# Fitting a minibinder to a hydrophobic histone surface

How does a small protein cover a greasy surface that has charged and polar groups all around it? Our target is a histone, and the site is rich in leucine, isoleucine and valine, with lysine and arginine close by. A binder has to shield those nonpolar side chains from water without burying polar groups that have no partner.

Target sequence: MKIPKKTLRRMIKGLCKSIGVTRIEDDALLVLGDELEKICRKVLKEASELASHARRKVIKVEDVLLVKIR

Starting binder, a helical minibinder of 94 residues: SSSSEEAEQLLNVAEAVLEAVEELIGSPSYIIYILIFFYFLNMFLDYRSKNVPKKESKKFRKKLEKLIKKLEKLAKKTGNEVFQDGADLIKEVL

The two are predicted to dock like this:
Amino acid sequence: MKIPKKTLRRMIKGLCKSIGVTRIEDDALLVLGDELEKICRKVLKEASELASHARRKVIKVEDVLLVKIR
Amino acid sequence: SSSSEEAEQLLNVAEAVLEAVEELIGSPSYIIYILIFFYFLNMFLDYRSKNVPKKESKKFRKKLEKLIKKLEKLAKKTGNEVFQDGADLIKEVL
């Protein structure tokens, strides 16, 4: 996982409050971080390919929204 | 430089993902785009601090200030504290 645990906890803190989760154990946090990294790599790769097919170097919101997150 | 170009790509995708968050407010799926935004924001900030010379880093300042304002507006609009947390994160390393 490339993201430090402290940073990942900060990212999730606000979301956890909104859904009623008070803590995440370190093992669960690592699994979440690994899955998030896989999704983000897919988004970057596929959104970049869509921009390239449109002969753009800049990724637009429409490119991001076309990437299927699984 | 090559490092500056890679940093630009990371910031560009973060900006596009935040626009997706804005478009998807009220949808169940907007939560995952918030996480994706934070992933790329943190990757950009880390990459910039480690790989981009300080002189070149200053070129990102205006875009980061714009992101802070957008995040603060989103915090007020949605009532979701995560957006203020994002704004505060950027302010720490601006």
């Amino acid at each position: 996982m490339k993201i430090p645990k402290k940073t990942l906890r900060r990212m999730i803190k606000g979301l956890c409050k909104s859904i009623g989760v008070t803590r995440i154990e370190d093992d669960a946090l690592l699994v979440l971080g690994d899955e998030l990294e896989k999704i983000c790599r897919k988004v970057l790769k596929e959104a970049s390919e869509l921009a390239s097919h449109a002969r753009r170097k800049v990724i637009k919101v429409e490119d991001v929204l076309l990437v299927k997150i699984r | 430089s090559s490092s500056s170009e890679e940093a630009e790509q990371l910031l560009n995708v973060a900006e596009a993902v935040l626009e997706a968050v804005e478009e998807l407010i009220g949808s169940p799926s907007y939560i995952i785009y918030i996480l994706i935004f934070f992933y790329f924001l943190n990757m950009f900030l880390d990459y910039r601090s480690k790989n981009v010379p300080k002189k070149e880093s200053k070129k990102f300042r205006k875009k980061l200030e714009k992101l802070i304002k957008k995040l603060e507006k989103l915090a007020k609009k949605t009532g979701n504290e995560v957006f203020q947390d994002g704004a505060d994160l950027i302010k720490e390393v601006l």

Every structure here is a prediction, and every verdict on binding is computed from those structures, with nothing measured. Each mutant is made from the working design, the best so far, and compared with it. The residues being changed always belong to the binder.

## Helix 2 and its neighbors

What happens with glutamate in place of Ile31, a helix 2 residue that rests against the target's Leu15?

Result: Predicted affinity is about the same, and the starting design stays. Glu31 still touches Leu15, and the binder's Leu35 picks up target Ile12. Glutamate's methylene groups may supply all the nonpolar surface needed here.

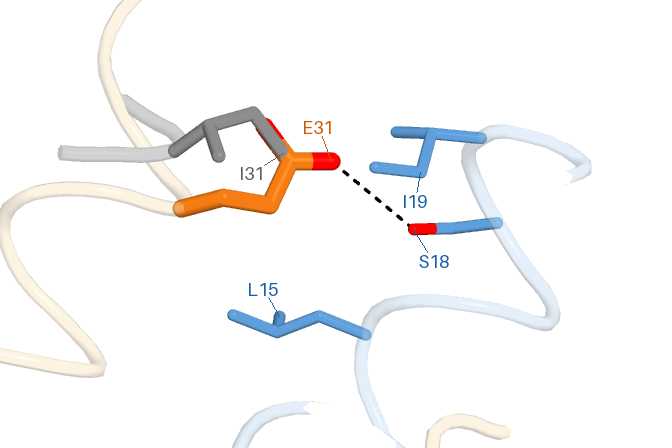
Glutamate in place of Ile31 near target Leu15, Ser18 and Ile19, with the old side chain gray, the new one orange and target residues blue. Here and below, any dashes link polar atoms that lie close in one sampled model; the text counts only contacts that most of the models share.

What about methionine in place of Leu89, which only grazes target Arg10 from helix 4?

Result: The modelled interface is essentially unchanged, and the change is not kept. Met89 has no lasting contact with the target, so the leucine's touch probably contributes little.

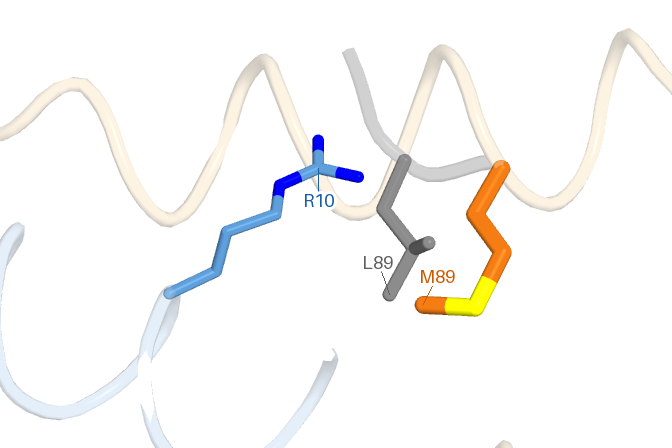
Methionine in place of Leu89, with target Arg10.

Tyr39, in the middle of helix 2, lies against target Ile3, Glu37 and Cys40. How does isoleucine in place of Tyr39 fare?

Result: This mutant is predicted to bind far worse. No reliable placement on the target emerges, so its contacts cannot be read. A short, branched side chain plausibly cannot span the space that the tyrosine ring fills.

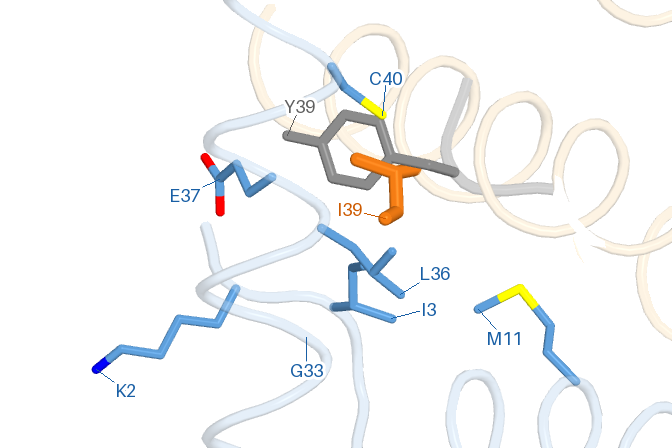
Isoleucine in place of Tyr39, with target residues including Ile3, Glu37 and Cys40.

Asn12, in helix 1, touches target Val58 and Ile59 and hydrogen-bonds to the Ile59 backbone, while Phe38 contacts target Met11. What follows from tryptophan in place of both Asn12 and Phe38?

Result: The modelled interface deteriorates sharply. Trp38 reaches Arg10 as well as Met11, but Trp12 keeps only Val58 and the hydrogen bond disappears. The binder's Gln9 and Val13 also lose target Leu44 and Ile59, respectively. Helix 1 appears to be unseated, although either change could contribute.

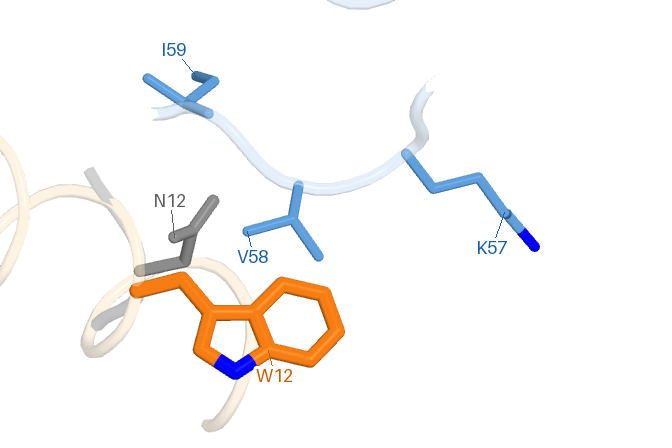
Tryptophan in place of Asn12, with target Lys57, Val58 and Ile59.

Met43 has no stable target contact, and Glu81, in helix 4, forms a salt bridge with target Lys17. What do phenylalanine in place of Met43 and aspartate in place of Glu81 do together?

Result: The pair is computed to be roughly neutral and is set aside. Phe43 finds target Met1, while the shorter Asp81 loses the salt bridge. Both contacts may be minor, or the gain and loss may cancel.

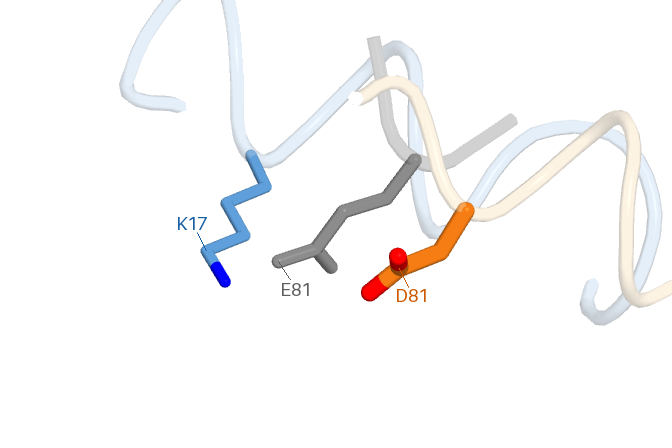
Aspartate in place of Glu81, with target Lys17.

## The target's N-terminal segment and the edges of the site

Phe38 meets target Met11, and one helical turn along, Asn42 meets target Thr7. What if we put serine in place of Phe38 and tyrosine in place of Asn42?

Result: This mutant is predicted to bind better and becomes the working design. Ser38 still touches Met11, and Tyr42 covers target Pro4 as well as Thr7, though the binder's Ile34 loses target Leu15. Aromatic rings stack well on proline, which offers a likely reason, but neither change is tested alone.

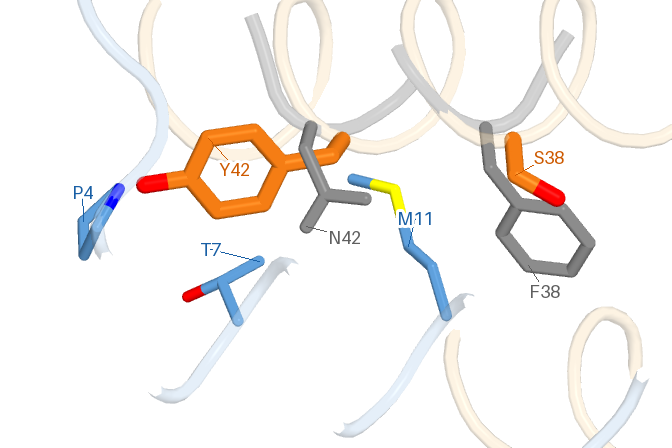
Tyrosine in place of Asn42 and serine in place of Phe38, with target Pro4, Thr7 and Met11.

Consider isoleucine in place of Ala20, phenylalanine in place of Tyr33, histidine in place of Ser38 and threonine in place of Tyr39. On the target, Ala20 touches Leu65; Tyr33 touches Val64, Leu65 and Ile69; Ser38 touches Met11; and Tyr39 touches Ile3, Glu37 and Cys40. How does the combination do?

Result: Predicted affinity is much lower. Ile20 adds Val64 and His38 keeps Met11, but Phe33 retains only Ile69, and Thr39 reaches just Leu36 and Cys40. The binder's Gln9 also loses its hydrogen bond to target Ser48. Given the earlier isoleucine mutant, losing the ring at position 39 is a reasonable suspect.

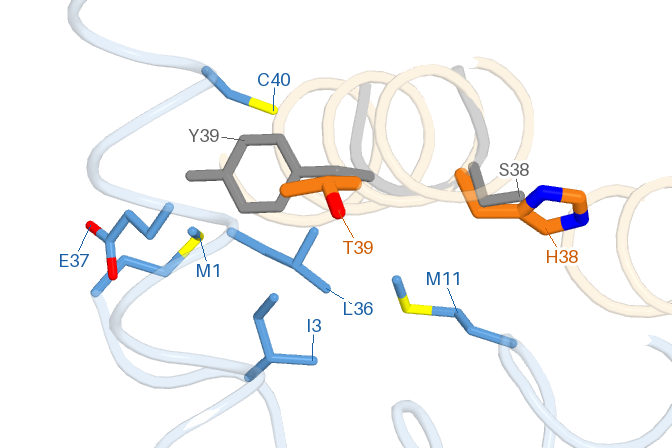
Threonine in place of Tyr39 and histidine in place of Ser38, with target residues including Ile3, Met11, Leu36, Glu37 and Cys40.

Glu23, toward the end of helix 1, leans on target Val61. What is the effect of asparagine in place of Glu23?

Result: Predicted binding hardly moves, and glutamate stays. Asn23 only brushes target Val61 and Leu65, suggesting that neither the charge nor the contact matters much.

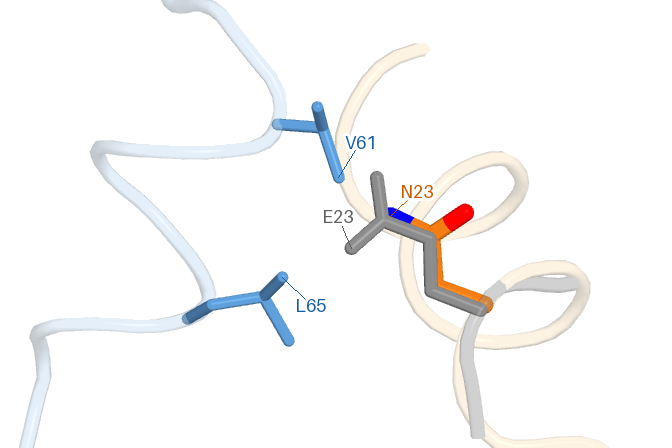
Asparagine in place of Glu23, with target Val61 and Leu65.

Ile31 touches target Leu15, and Tyr42 covers target Pro4 and Thr7. What comes of glutamate in place of Ile31 together with lysine in place of Tyr42?

Result: The combination is computed to be unfavorable. Glu31 keeps Leu15 and hydrogen-bonds to target Ser18, while Lys42 keeps Thr7 but gives up Pro4. Glu31 alone was neutral in the starting design, so suspicion falls on the lysine, which removes the ring and brings positive charge to an already basic segment.

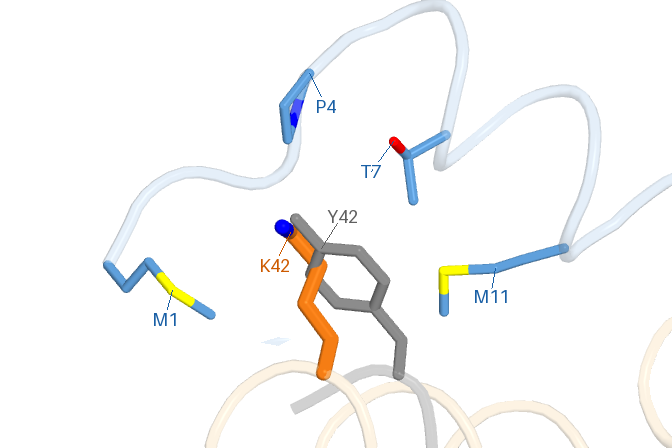
Lysine in place of Tyr42, with target Met1, Pro4, Thr7 and Met11.

And proline in place of Glu23, which touches target Val61, along with alanine in place of Ile31, which touches target Leu15?

Result: The mutant is predicted to bind much worse. Ala31 still meets Leu15, but Pro23 has no regular partner. Farther along helix 1, Gln9 loses target Leu44 and Ser48, and Asn12 loses target Val58. Proline cannot donate a helical backbone hydrogen bond and may distort the helix, though the alanine could share the cost.

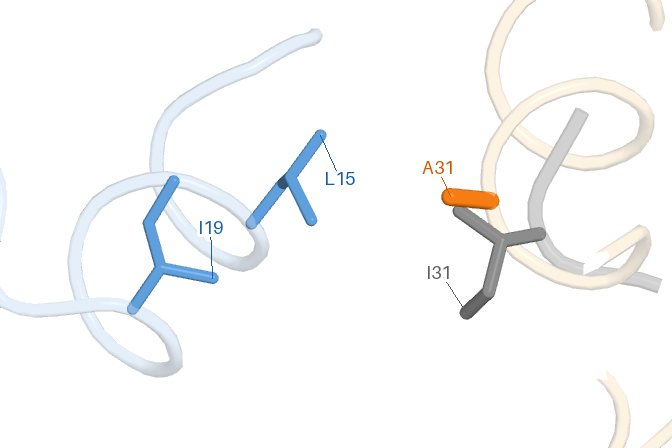
Alanine in place of Ile31, with target Leu15 and Ile19.

## Helix 4, the end of helix 1 and the Met11 patch

Val82 sits in helix 4 without any consistent target contact. What does asparagine in place of Val82 do?

Result: The modelled interface improves, and this mutant becomes the working design. Asn82 hydrogen-bonds to the backbone of target Met11, something valine's side chain cannot do. The binder's Glu81 now touches target Gly14, while Glu23 loosens from target Val61. As the only change, the asparagine earns the credit, probably through its new bond.

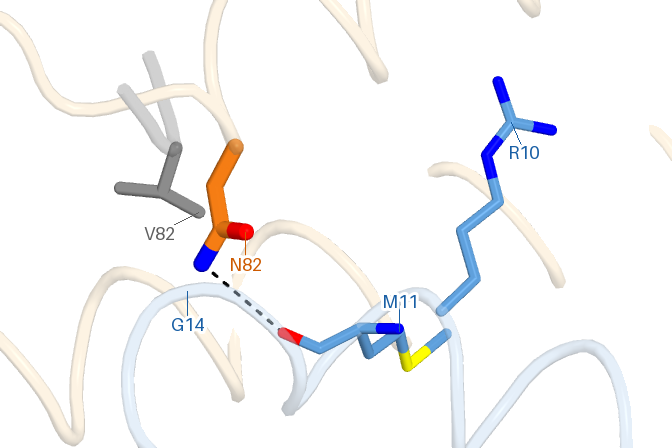
Asparagine in place of Val82, with target Arg10, Met11 and Gly14.

Glu23 now just skims target Val61 and Leu65, and Asn51, in helix 2, makes no persistent contact. What should we expect from isoleucine in place of Glu23 and histidine in place of Asn51?

Result: Predicted affinity stays about level, so neither is adopted. Ile23 settles against Val61, His51 stays clear of the target, and the binder's Glu81 loses target Gly14. These shifts seem too peripheral to matter much.

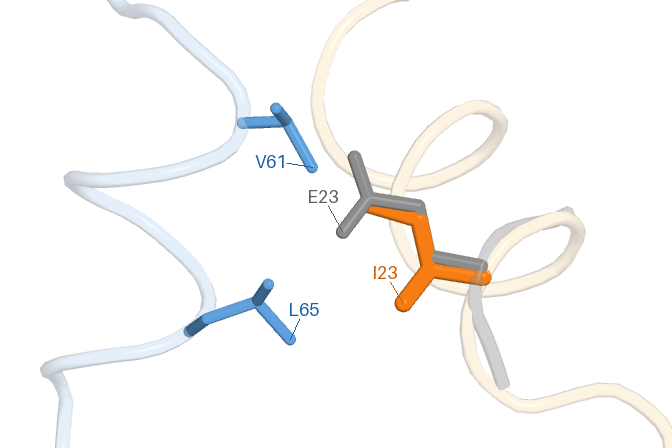
Isoleucine in place of Glu23, with target Val61 and Leu65.

What about isoleucine in place of Glu23 by itself, starting from that same light touch on target Val61 and Leu65?

Result: The change is computed to be neutral, and the working design stands. Ile23 again contacts Val61. A nonpolar pairing can look attractive yet add little, perhaps because it lies at the rim.

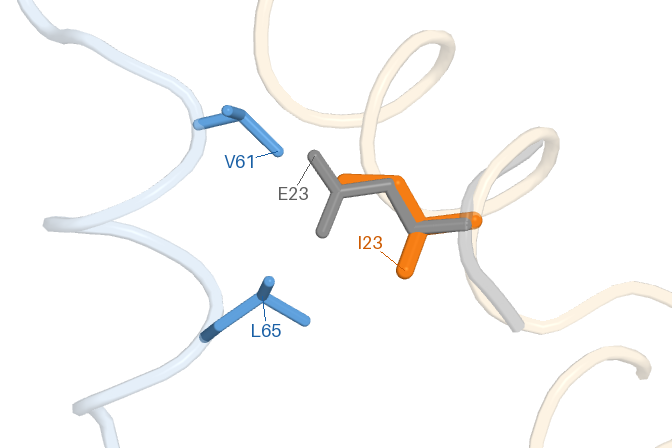
Isoleucine in place of Glu23 as a single change, with target Val61 and Leu65.

Take isoleucine in place of Ala20, tryptophan in place of both Glu23 and Tyr39, and glutamate in place of Met43. On the target, Ala20 meets Leu65, Glu23 grazes Val61 and Leu65, Tyr39 meets Glu37 and Cys40, and Met43 grazes Lys2. What is the net effect?

Result: The modelled interface deteriorates greatly. Ile20 adds Val61 and Val64, and Trp39 adds Ile3, Leu36 and Arg41; Trp23 has no steady partner and Glu43 remains marginal. Meanwhile the binder's Val13 loses target Leu44, and Ala16 loses target Ile59 and Lys60. The extra bulk may wedge helix 1 away, but no single change can be blamed.

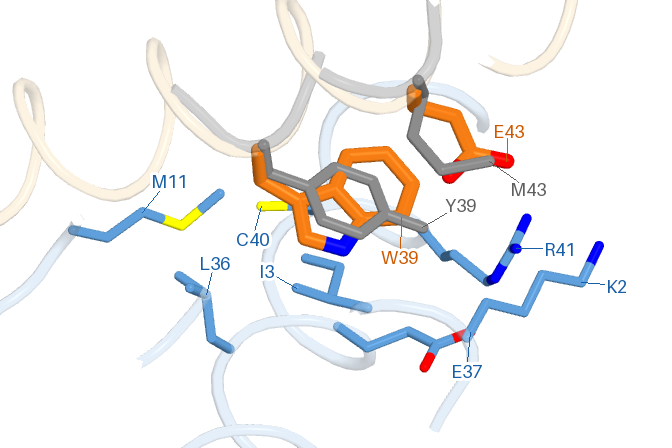
Tryptophan in place of Tyr39 and glutamate in place of Met43, with target residues including Lys2, Ile3, Glu37, Cys40 and Arg41.

Ser38 touches target Met11. What happens with methionine in place of Ser38?

Result: The mutant is predicted to bind about as well, and serine stays. Met38 contacts the same Met11 and nothing new, so extra nonpolar length seems to buy little here.

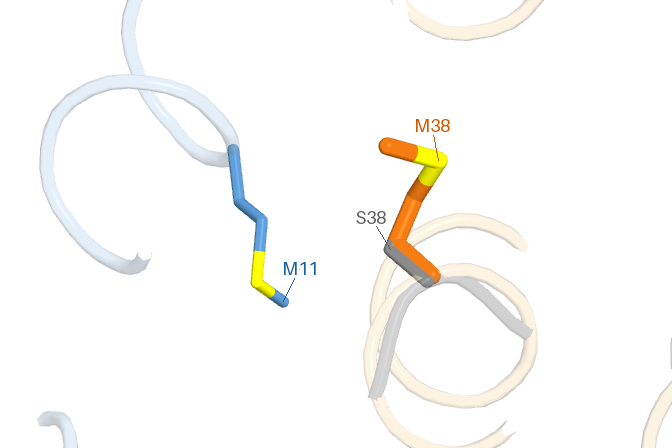
Methionine in place of Ser38, with target Met11.

## The central helices and outer positions

On the target, Ile36 contacts Ile39 and Cys40, Ser38 contacts Met11, and Tyr42 contacts Ile3, Pro4 and Thr7; Ser57, in helix 3, has no steady partner. What of leucine in place of Ile36, tyrosine in place of Ser38, aspartate in place of Tyr42 and arginine in place of Ser57?

Result: The set is computed to be strongly unfavorable. Leu36 and Tyr38 keep their partners and Arg57 finds none, but Asp42 scarcely reaches Thr7, and the binder's Asn82 loses its hydrogen bond. Both charged replacements for Tyr42 now appear in mutants with lower predicted affinity, hinting that the ring matters more than charge, though other changes accompany both.

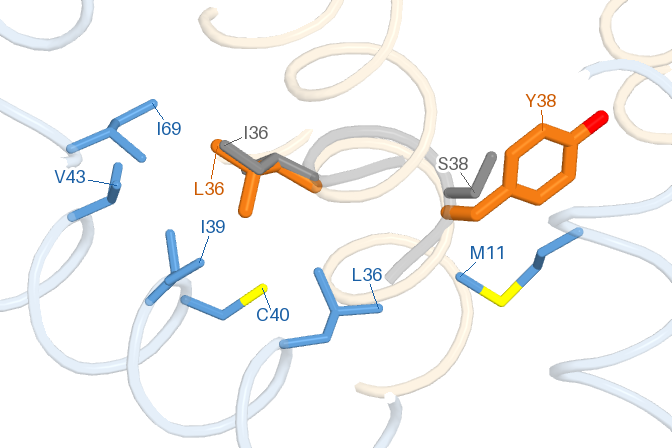
Leucine in place of Ile36 and tyrosine in place of Ser38, with target residues including Met11, Ile39 and Cys40.

Consider glutamate in place of Asn12, tyrosine in place of Val13, leucine in place of Val17 and methionine in place of Phe40. On the target, Asn12 holds Val58 and Ile59, including the backbone bond; Val13 meets Leu44 and Ile59; Val17 meets Val64; and Phe40 meets Cys40 and Leu44. How does this mutant compare?

Result: Its predicted affinity is far lower. Tyr13 and Leu17 keep their partners, but Glu12 only grazes Val58 and Met40 only grazes Cys40. The backbone bonds from positions 12 and 82 both vanish. Crowding in helix 1 and thinner packing at position 40 could both contribute.

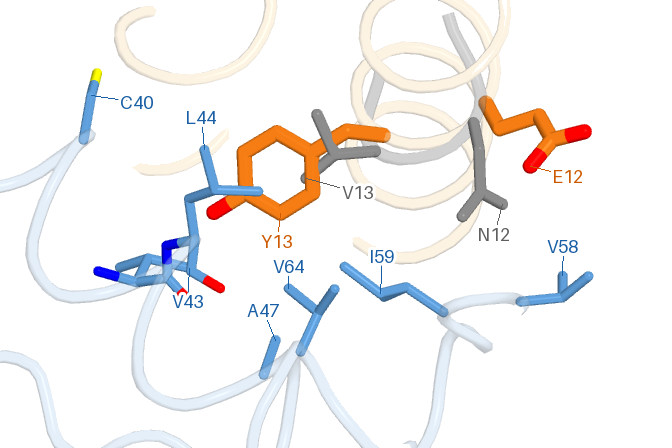
Tyrosine in place of Val13 and glutamate in place of Asn12, with target residues including Leu44, Val58 and Ile59.

Glu23 brushes target Val61 and Leu65, while Ile34, Arg48 and Ser57 have no stable target contacts. What results from isoleucine in place of Glu23, valine in place of Ile34, methionine in place of Arg48 and arginine in place of Ser57?

Result: Predicted affinity is higher, and all four changes enter the working design. Ile23 contacts Val61, while the other three still have no stable contacts. The binder's Asp85 gains target Arg10, as Ile31 loses target Leu15 and Glu81 loses target Gly14. Since Ile23 alone was neutral, the other changes presumably play a part, but the contacts do not explain how.

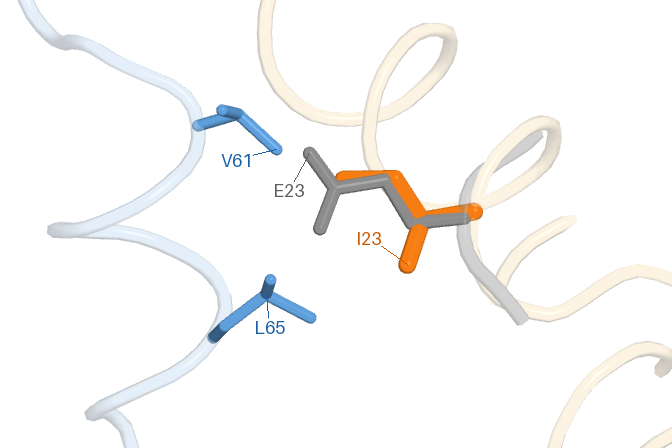
Isoleucine in place of Glu23, with target Val61 and Leu65.

Asn12 touches target Val58 and bonds to the backbone of target Ile59, and Tyr39 lies against target Ile3, Glu37 and Cys40. What about aspartate in place of Asn12 and leucine in place of Tyr39?

Result: This mutant is predicted to bind worse and is not kept. Leu39 retains the tyrosine's partners and adds target Leu36, but Asp12 loses its hold altogether. Aspartate has asparagine's shape without its hydrogen-bond-donating amide, a plausible cause, although the leucine may also cost something.

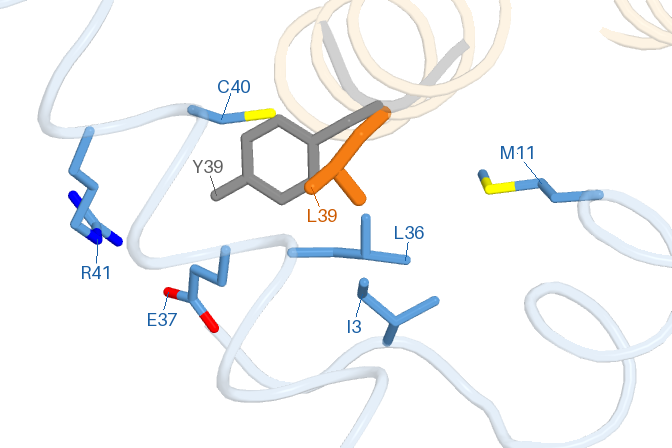
Leucine in place of Tyr39, with target residues including Ile3, Leu36, Glu37 and Cys40.

## The whole interface

The best design overall carries Ile23, Val34, Ser38, Tyr42, Met48, Arg57 and Asn82. It has a confidently modelled interface and is predicted to bind far better than the starting design.

Final sequence: SSSSEEAEQLLNVAEAVLEAVEILIGSPSYIIYVLIFSYFLYMFLDYMSKNVPKKERKKFRKKLEKLIKKLEKLAKKTGNENFQDGADLIKEVL

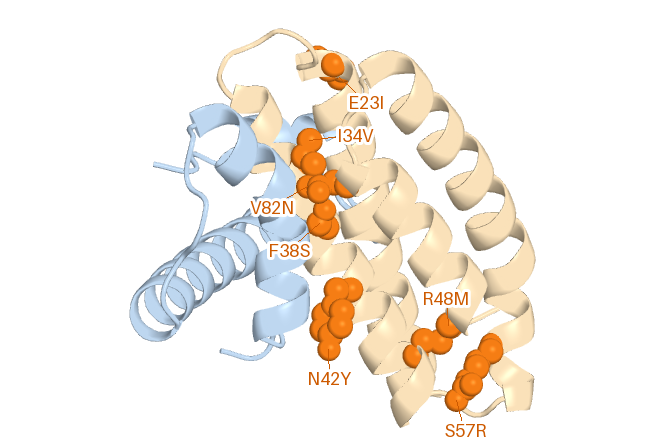
The final complex, with the target pale blue, the binder pale orange and the side chains that differ from the start shown as orange spheres.

So what does this target want? The predictions favor a close-fitting nonpolar center. The binder's Val13, Ala16, Val17 and Ala20 lie along target Leu44, Ile59, Val64 and Leu65, while Tyr33, Ile36 and Phe40 cover target Ile69, Ile39 and Cys40. They also favor tyrosine at binder position 39, against target Ile3, Glu37 and Cys40, and at position 42, over target Pro4 and Thr7. Asparagines at binder positions 12 and 82 supply amides that bond to the target backbone at Ile59 and Met11. The evidence from single changes is clearest for Tyr39 and Asn82; the rest depends on contacts and combined changes.

Binder positions 23, 31, 38 and 89 each tolerate some substitution. The predictions argue against replacing Tyr39 or Asn12, putting a charge at position 42, adding bulk to the buried face of helix 1, or placing proline within that helix.